The binder covered a surface of mixed character on a multisensor hybrid histidine kinase from Cyanobacteriota. A loop bearing methionines and aspartates ran through the site, and the neighbouring helices and loops added hydrophobic, polar and charged side chains.

The target sequence, which may represent a single domain of the protein, was: MQTKRILIIDDEETIQTVVQFGIKMAAGWEVFTASSGFEGIQAAQTAKPDAILLDVMMPDMDGIATFKELQSHSETEQIPVILLTAKAQTAEKRQFNDLGVSGVITKPFNSLDLPEQISRILHW

The starting binder was an antibody Fv with the sequence: VH: QVQLVQSGAEVKKPGSSVKVSCKASGGTFSDLNIHWVRQAPGQGLEYLGYIIVLIQEQNYNEKFKGRVTITADKSTSTAYMELSSLRSEDTAVYYCARSPDGPKGTDFDYWGQGTMVTVSS VL: DVVMTQSPLSLPVTLGQPASISCRSSQSVQTSNGINLLYWFQQRPGQSPRRLIYKGSNRDSGVPDRFSGSGSGTDFTLKISRVEAEDVGVYYCMQARKSPTTFGQGTKLEIK

The two are predicted to dock like this:
């Protein structure tokens, strides 16, 4: 049984709760939460999660800015990041590849499906 | 030199739509968030929403939900705001503004010149 | 929505004298790490808004040092130490802590 450690960075407390509950119920994985880009960067450095779920739409430090900062630190640059975005199945996979994220999960999502989706994206 | 140049003034009938353009120069367009703000005559500033150009994702002020569409064309470095079902109270100057999208960026550092939209019957 | 309340709404000032504008938010605009997502803009007659102060107290490049921002959480102040003729216009505070972004009503600064 391979327990994974997931960090969710999202400024909406409801989303944090739903993701935390869904991942725990579906796979029994550990879930850490952060409510801002800055908090998320510090949490990533401290918790050293196996993957980060990163919401795009956040005040001040949005998900793109947060991802760029995570990549600028050697201790977090190798942690795979999956964006949570309202943009469903855009033809722009090249933009995501050029950015360097590991994948995208479209909102709305079923939080009970997240462990399977994460595993598929990251080849776990 | 950073510039945001907007399309010209428009006169519209109630119930119609308007699409305002905002062409960015002096930087990398895909590294920007483009915001839209309006100002009715003699009134203050009101926020409409924005787009993260890199990933083409929008966030709208819920007051305008269903009536505002914000888009961006990377090939022309141009953002657009479309407002539908126009009413007389939509008469305003419409501004675009930019925010660099990165850990060191800060909001609303440059603004376009504004586009007057007049809605009259 | 976070309501931003400016005071005064009209500010006649004698040339060379100080001016002070208050901005209060209905909720804290400070992040968990202590950053105030509060901004000040100047709109001169016939012009687009121009940013003066970002993140509560940081003066933008090219903004004269007679402009200063202060405050934290819900209470913020823009000060002009010595008003000049070019300072005529409307001043807005804006918060970016909570969606949607919201502005104060504006303060019209005029020379007496």
């Amino acid at each position: 049984m391979q327990t994974k450690r997931i960090l969710i960075i999202d400024d909406e407390e409801t989303i944090q709760t739903v993701v935390q509950f869904g991942i725990k119920m579906a796979a029994g994985w550990e879930v850490f939460t952060a409510s801002s880009g800055f908090e998320g960067i510090q949490a990533a450095q401290t918790a050293k999660p196996d993957a980060i779920l990163l919401d795009v739409m956040m005040p001040d430090m949005d998900g793109i800015a947060t991802f760029k900062e995570l990549q600028s630190h050697s201790e977090t640059e190798q942690i795979p990041v999956i964006l949570l975005t309202a943009k469903a199945q855009t033809a722009e996979k090249r933009q995501f590849n050029d950015l360097g994220v590991s994948g995208v999960i479209t909102k709305p999502f079923n939080s009970l499906d997240l462990p399977e989706q994460i595993s598929r994206i990251l080849h776990w | 030199q950073v510039q945001l140049v907007q399309s010209g003034a428009e006169v519209k009938k109630p119930g119609s739509s308007v699409k305002v353009s905002c062409k960015a120069s002096g930087g990398t367009f895909s590294d920007l968030n483009i915001h839209w703000v309006r100002q009715a005559p003699g009134q203050g500033l009101e926020y409409l929403g924005y787009i993260i150009v890199l990933i083409q994702e929008q966030n709208y002020n819920e007051k305008f939900k269903g009536r505002v569409t914000i888009t961006a064309d990377k090939s022309t470095s141009t953002a657009y705001m479309e407002l539908s079902s126009l009413r007389s109270e939509d008469t305003a100057v419409y501004y675009c503004a930019r925010s660099p999208d990165g850990p060191k960026g800060t909001d609303f550092d440059y603004w376009g010149q504004g586009t007057m939209v007049t809605v009259s019957s | 929505d976070v309501v931003m309340t400016q005071s005064p709404l009209s500010l006649p000032v004698t040339l060379g004298q100080p001016a002070s504008i208050s901005c209060r938010s209905s909720q804290s605009v400070q992040t968990s790490n202590g950053i105030n997502l509060l901004y000040w803009f100047q709109q001169r007659p016939g012009q687009s808004p121009r940013r003066l102060i970002y993140k509560g107290s940081n003066r933008d490049s090219g903004v004269p040092d007679r402009f200063s921002g202060s405050g934290s959480g819900t209470d913020f102040t823009l000060k002009i130490s010595r008003v000049e003729a070019e300072d005529v216009g409307v001043y807005y505070c804006m918060q970016a802590r909570k969606s949607p972004t919201t502005f104060g009503q504006g303060t019209k600064l005029e020379i007496k």

Binder residues are labelled HC for the heavy chain or LC for the light chain and are numbered sequentially along each; residues without a chain label belong to the target. All structures and outcomes were computed rather than measured, so every statement about binding is a prediction.

Round 1 put tryptophan in place of HC Tyr50, in CDR-H2, and the variant scored above the starting design. Tyrosine had rested against target Met57, whereas tryptophan reached Met58 and Asp62 as well. Nearby, HC Ile52 gained contact with Val56. Hydrogen bonds from HC Gln58 to Lys87 and from the HC Asp101 backbone to Lys68 disappeared, as did the contact of LC Asn33 with Phe38. The broader indole ring probably covered the methionine loop well enough to outweigh these losses, and the substitution was kept.

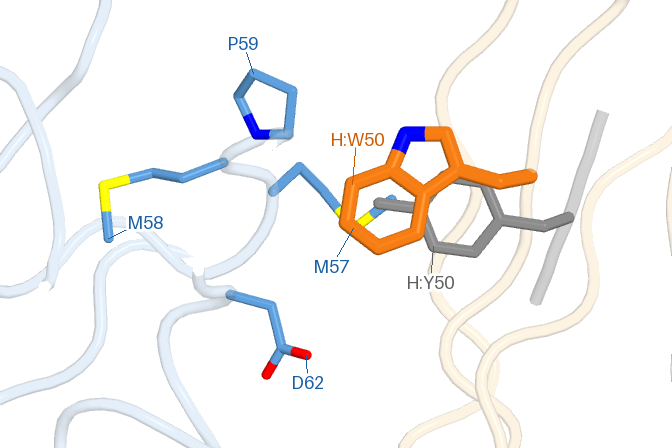
Tryptophan (orange) in place of HC Tyr50 (gray), with target Met57, Met58, Pro59 and Asp62 in blue. Dashes in these pictures mark polar contacts in a single prediction; the text follows the consensus of the predictions, so the two can differ.

In round 2, serine in place of HC Asp101, in CDR-H3, scored far above the best design so far. The aspartate had touched Ile64, but it had also held its negative charge close to that of target Asp62. Serine formed a hydrogen bond with Asp62, and HC Gln58 regained its bond to Lys87. The likely lesson was that one small, neutral donor could both remove a repulsion and supply an attraction. The serine was carried forward.

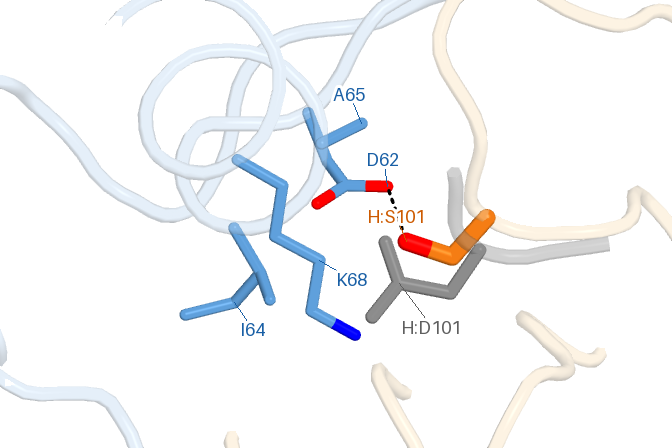
Serine in place of HC Asp101, with target Asp62, Ile64, Ala65 and Lys68.

Round 3 tried asparagine in place of HC Asp107, also in CDR-H3, and scored above the best design so far. This aspartate had lain near target Asp60 in the starting model, although by now it had no consistent contact. Asparagine, similar in size but uncharged, settled against Asp60 and hydrogen-bonded to it. Target Glu39 also gained packing from LC Thr31, a backbone hydrogen bond from LC Ser32 and a salt bridge with LC Arg97. Both the local and the more distant changes may have helped, and the asparagine was retained.

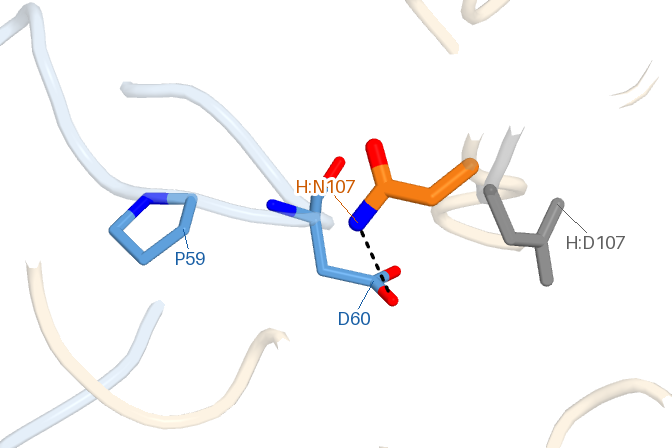
Asparagine in place of HC Asp107, with target Pro59 and Asp60.

With glutamate in place of HC Gln56, in CDR-H2, round 4 scored about level with the best design so far. Both residues bonded to target Lys87 through their backbone, an interaction that needs no particular side chain. The added charge found no new partner, and glutamine stayed.

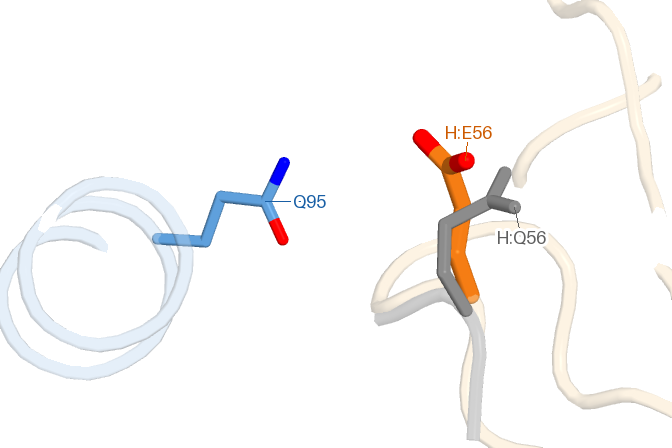
Glutamate in place of HC Gln56, with target Gln95.

Round 5 combined threonine in place of HC Asn33, in CDR-H1, with isoleucine in place of LC Ala96, in CDR-L3. The pair scored far below the best design so far. Asparagine had hydrogen-bonded to Asp62, which the shorter threonine only grazed. Isoleucine kept alanine's contact with Asp60 and added Pro59. New interactions elsewhere included a salt bridge from HC Asp31 to Lys68, while CDR-H2 lost contacts with Val56, Met57 and Lys87. The missing bond to Asp62 was a plausible cause, but the effects of the two substitutions could not be separated. Neither was kept.

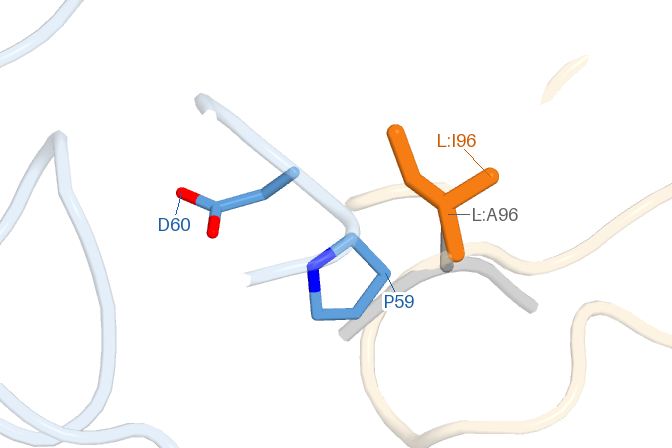
Isoleucine in place of LC Ala96, with target Pro59 and Asp60.

Histidine in place of HC Ile55, in CDR-H2, scored below the best design so far in round 6. Isoleucine had nestled among target Val56, Ile64 and Phe96. Histidine touched the same residues and added a hydrogen bond to Thr85, while the HC Gln56 backbone lost its bond to Lys87. Burying a polar ring among hydrophobic groups may have cost more than the new bond returned, and isoleucine was retained.

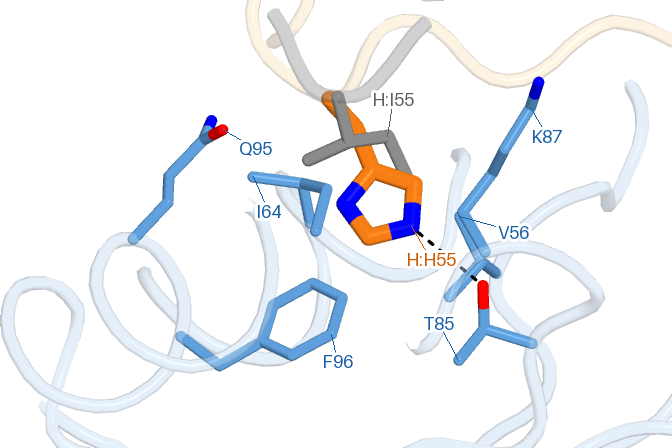
Histidine in place of HC Ile55, with target Val56, Ile64, Thr85, Lys87, Gln95 and Phe96.

Round 7 introduced lysine in place of LC Thr31, in CDR-L1, and the result scored below the best design so far. Threonine had lain against Glu39; lysine formed a salt bridge with Asp60 instead. At the same time, LC Tyr39 lost its hydrogen bond to Asp60, and LC Arg97 lost its bond to the backbone of Ser35. The new charge pair seemed to displace existing interactions, so an acidic surface did not automatically reward a basic residue. The substitution was dropped.

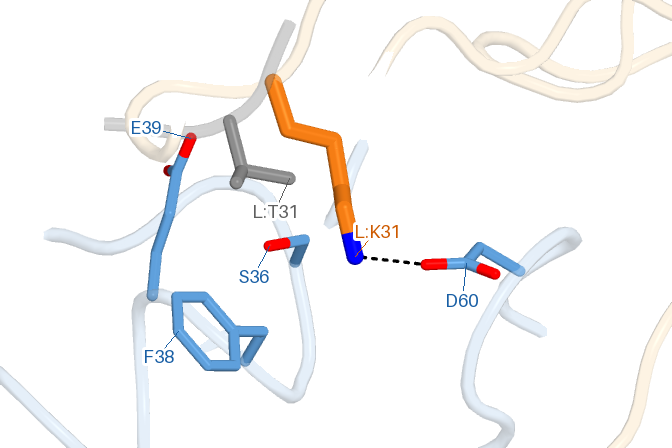
Lysine in place of LC Thr31, with target Ser36, Phe38, Glu39 and Asp60.

In round 8, threonine in place of LC Ser99, in CDR-L3, scored about the same as the best design so far. Serine had hydrogen-bonded to target Asp11 through both backbone and side chain, whereas threonine merely brushed Asp11 and Pro59. HC Glu57 also lost contact with Val56. The bonds to Asp11 apparently contributed little overall, perhaps because water could replace them. Serine remained.

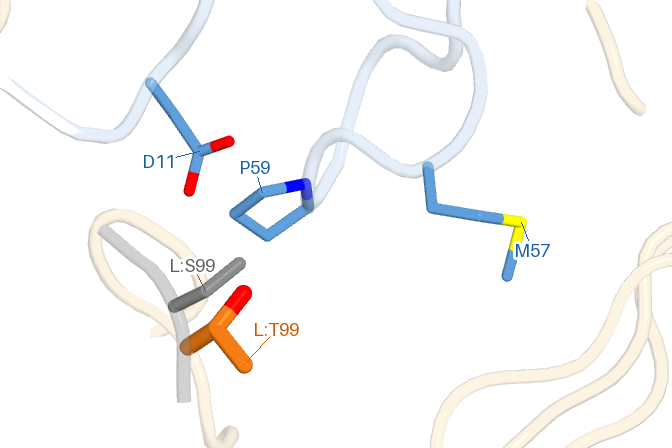
Threonine in place of LC Ser99, with target Asp11, Met57 and Pro59.

Round 9 put tyrosine back in place of HC Trp50 and scored far below the best design so far. Tyrosine kept the Met57 contact and hydrogen-bonded to the Met58 backbone, but gave up the packing against Met58 and Asp62. HC Ser101 lost its bond to Asp62, and HC Glu57 its contact with Val56, although LC Asn33 now touched Gln42. The drop exceeded the gain of round 1, suggesting that tryptophan also supported the serine introduced since then. Tryptophan stayed.

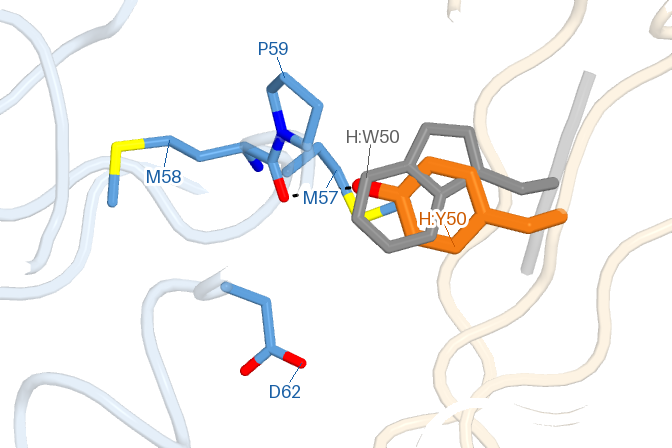
Tyrosine in place of HC Trp50, with target Met57, Met58, Pro59 and Asp62.

Round 10 paired valine in place of HC Ile55 with arginine in place of HC Glu57, both in CDR-H2, and scored on a par with the best design so far. The smaller valine held Ile64 and Phe96 but no longer reached Val56. Arginine preserved glutamate's hydrogen bonds to Thr85 and the Ala86 backbone, and added a bond to the Lys87 backbone, contact with Phe96 and a salt bridge with Glu92. It surrendered packing against Val56, Met57 and Lys87, while HC Gln56 and HC Gln58 lost their bonds to Lys87. Gains and losses may have cancelled, and neither substitution was adopted.

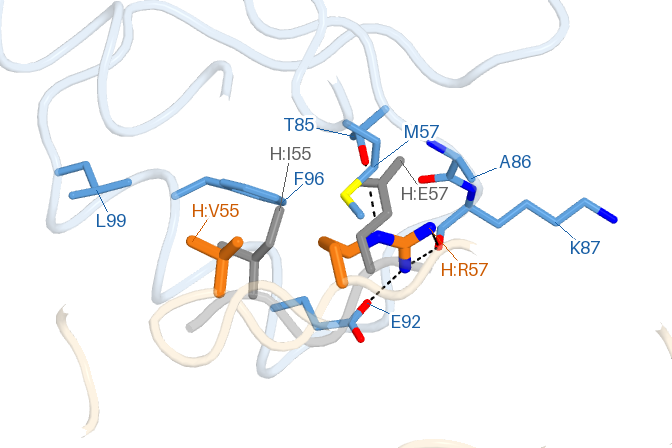
Arginine in place of HC Glu57 and valine in place of HC Ile55, with target Met57, Thr85, Ala86, Lys87, Glu92, Phe96 and Leu99.

Alanine in place of HC Gln58, in CDR-H2, and histidine in place of LC Tyr39, in CDR-L1, together scored above the best design so far in round 11. Alanine lost glutamine's hydrogen bond to Lys87 and only skimmed Met57, while histidine bonded to Asp60 as tyrosine had. LC Arg97 gained a hydrogen bond to Ser35, but other CDR-H2 residues shed contacts with Val56, Ile64 and Lys87. These changes did not readily explain the improvement, and neither substitution could be credited alone. Both were carried forward.

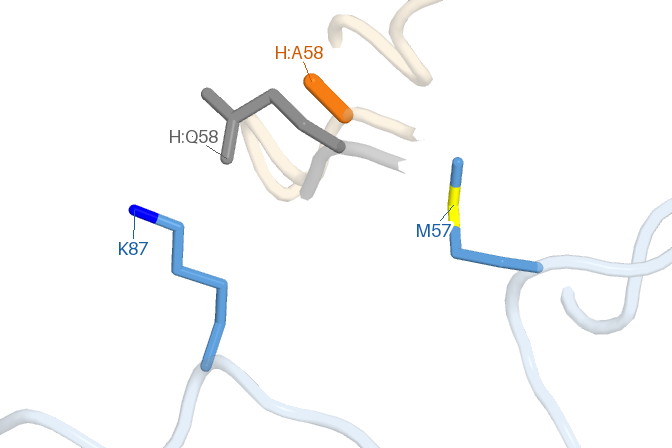
Alanine in place of HC Gln58, with target Met57 and Lys87.

Round 12 tested histidine in place of HC Asn33, which scored far below the best design so far. Histidine still hydrogen-bonded to Asp62 and also pressed against it, so the contacts alone did not account for the fall. The ring may have fitted poorly where a compact amide sat comfortably. Taken with round 5, this suggested a position sensitive to size and geometry, and asparagine was kept.

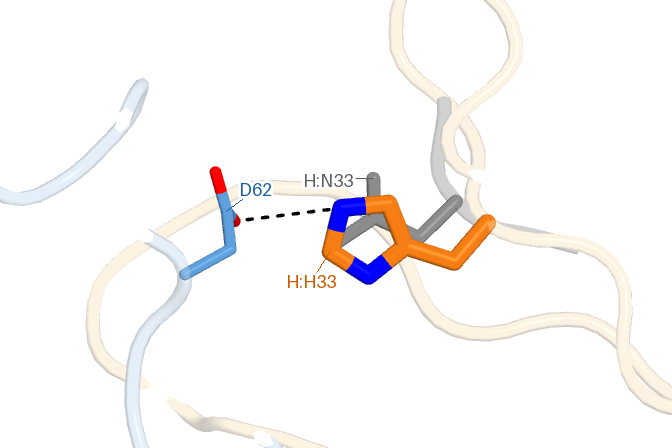
Histidine in place of HC Asn33, with target Asp62.

In round 13, lysine in place of LC Ala96 scored roughly level with the best design so far. Like alanine, lysine lay against Asp60, forming no salt bridge despite its charge, while HC Thr106 gained a hydrogen bond to the Asp60 backbone. Alanine stayed. This tolerance of a longer side chain hinted that HC Thr33 had caused the trouble in round 5, although a branched isoleucine need not behave like a flexible lysine.

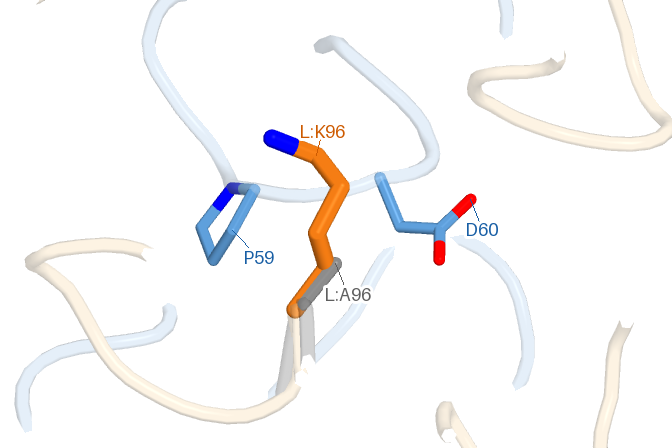
Lysine in place of LC Ala96, with target Pro59 and Asp60.

Round 14 put phenylalanine in place of LC Leu37, in CDR-L1, and scored much the same as the best design so far. Either side chain rested against target Phe38 and Asp60, and a contact gained between HC Pro103 and Glu69 brought no evident benefit. Leucine seemed to provide enough hydrophobic surface already and was retained.

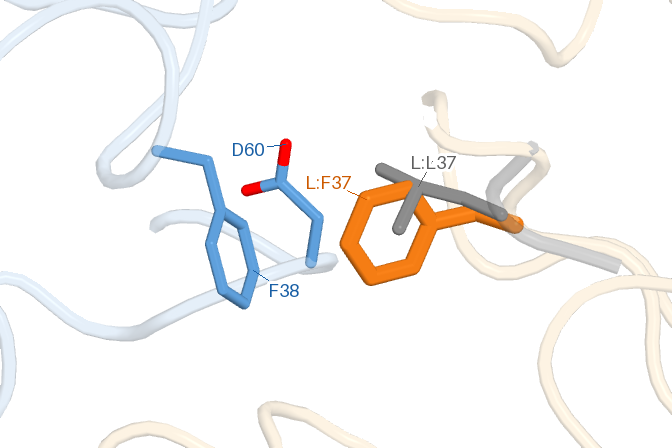
Phenylalanine in place of LC Leu37, with target Phe38 and Asp60.

The best design overall came from round 11 and scored far above the start, with a confidently predicted interface. It carried HC Trp50, HC Ala58, HC Ser101, HC Asn107 and LC His39.

Its sequence was: VH: QVQLVQSGAEVKKPGSSVKVSCKASGGTFSDLNIHWVRQAPGQGLEYLGWIIVLIQEANYNEKFKGRVTITADKSTSTAYMELSSLRSEDTAVYYCARSPSGPKGTNFDYWGQGTMVTVSS VL: DVVMTQSPLSLPVTLGQPASISCRSSQSVQTSNGINLLHWFQQRPGQSPRRLIYKGSNRDSGVPDRFSGSGSGTDFTLKISRVEAEDVGVYYCMQARKSPTTFGQGTKLEIK

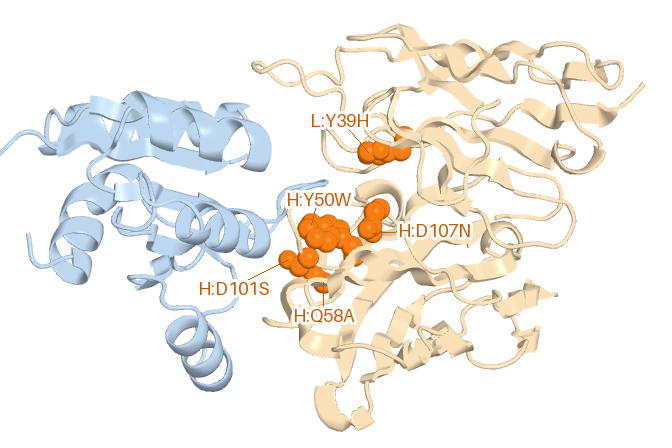
The final complex, with the target in pale blue, the binder in pale orange and the side chains that differ from the start as orange spheres.

The predictions favored a binder that covered the target's Met57 to Asp62 loop with a broad aromatic ring at HC position 50 and met its aspartates with compact, neutral hydrogen-bond donors. HC Asn33 and HC Ser101 served Asp62, while HC Thr106 and LC His39 served Asp60. Asparagine was also preferred to aspartate at HC position 107, although its direct contact did not persist in the final model. On one flank, hydrophobic HC Ile52, HC Leu54 and HC Ile55 covered Val56, Phe96 and Leu99, and HC Glu57 bonded to Thr85 and Ala86. On the other, leucine or phenylalanine at LC position 37 suited Phe38, while small polar CDR-L1 residues and LC Arg97 engaged Glu39. The predictions disfavored acidic side chains beside Asp60 or Asp62, the smaller tyrosine ring at HC position 50, histidine at HC position 33 or 55, and lysine at LC position 31, where a new salt bridge came with the loss of existing hydrogen bonds.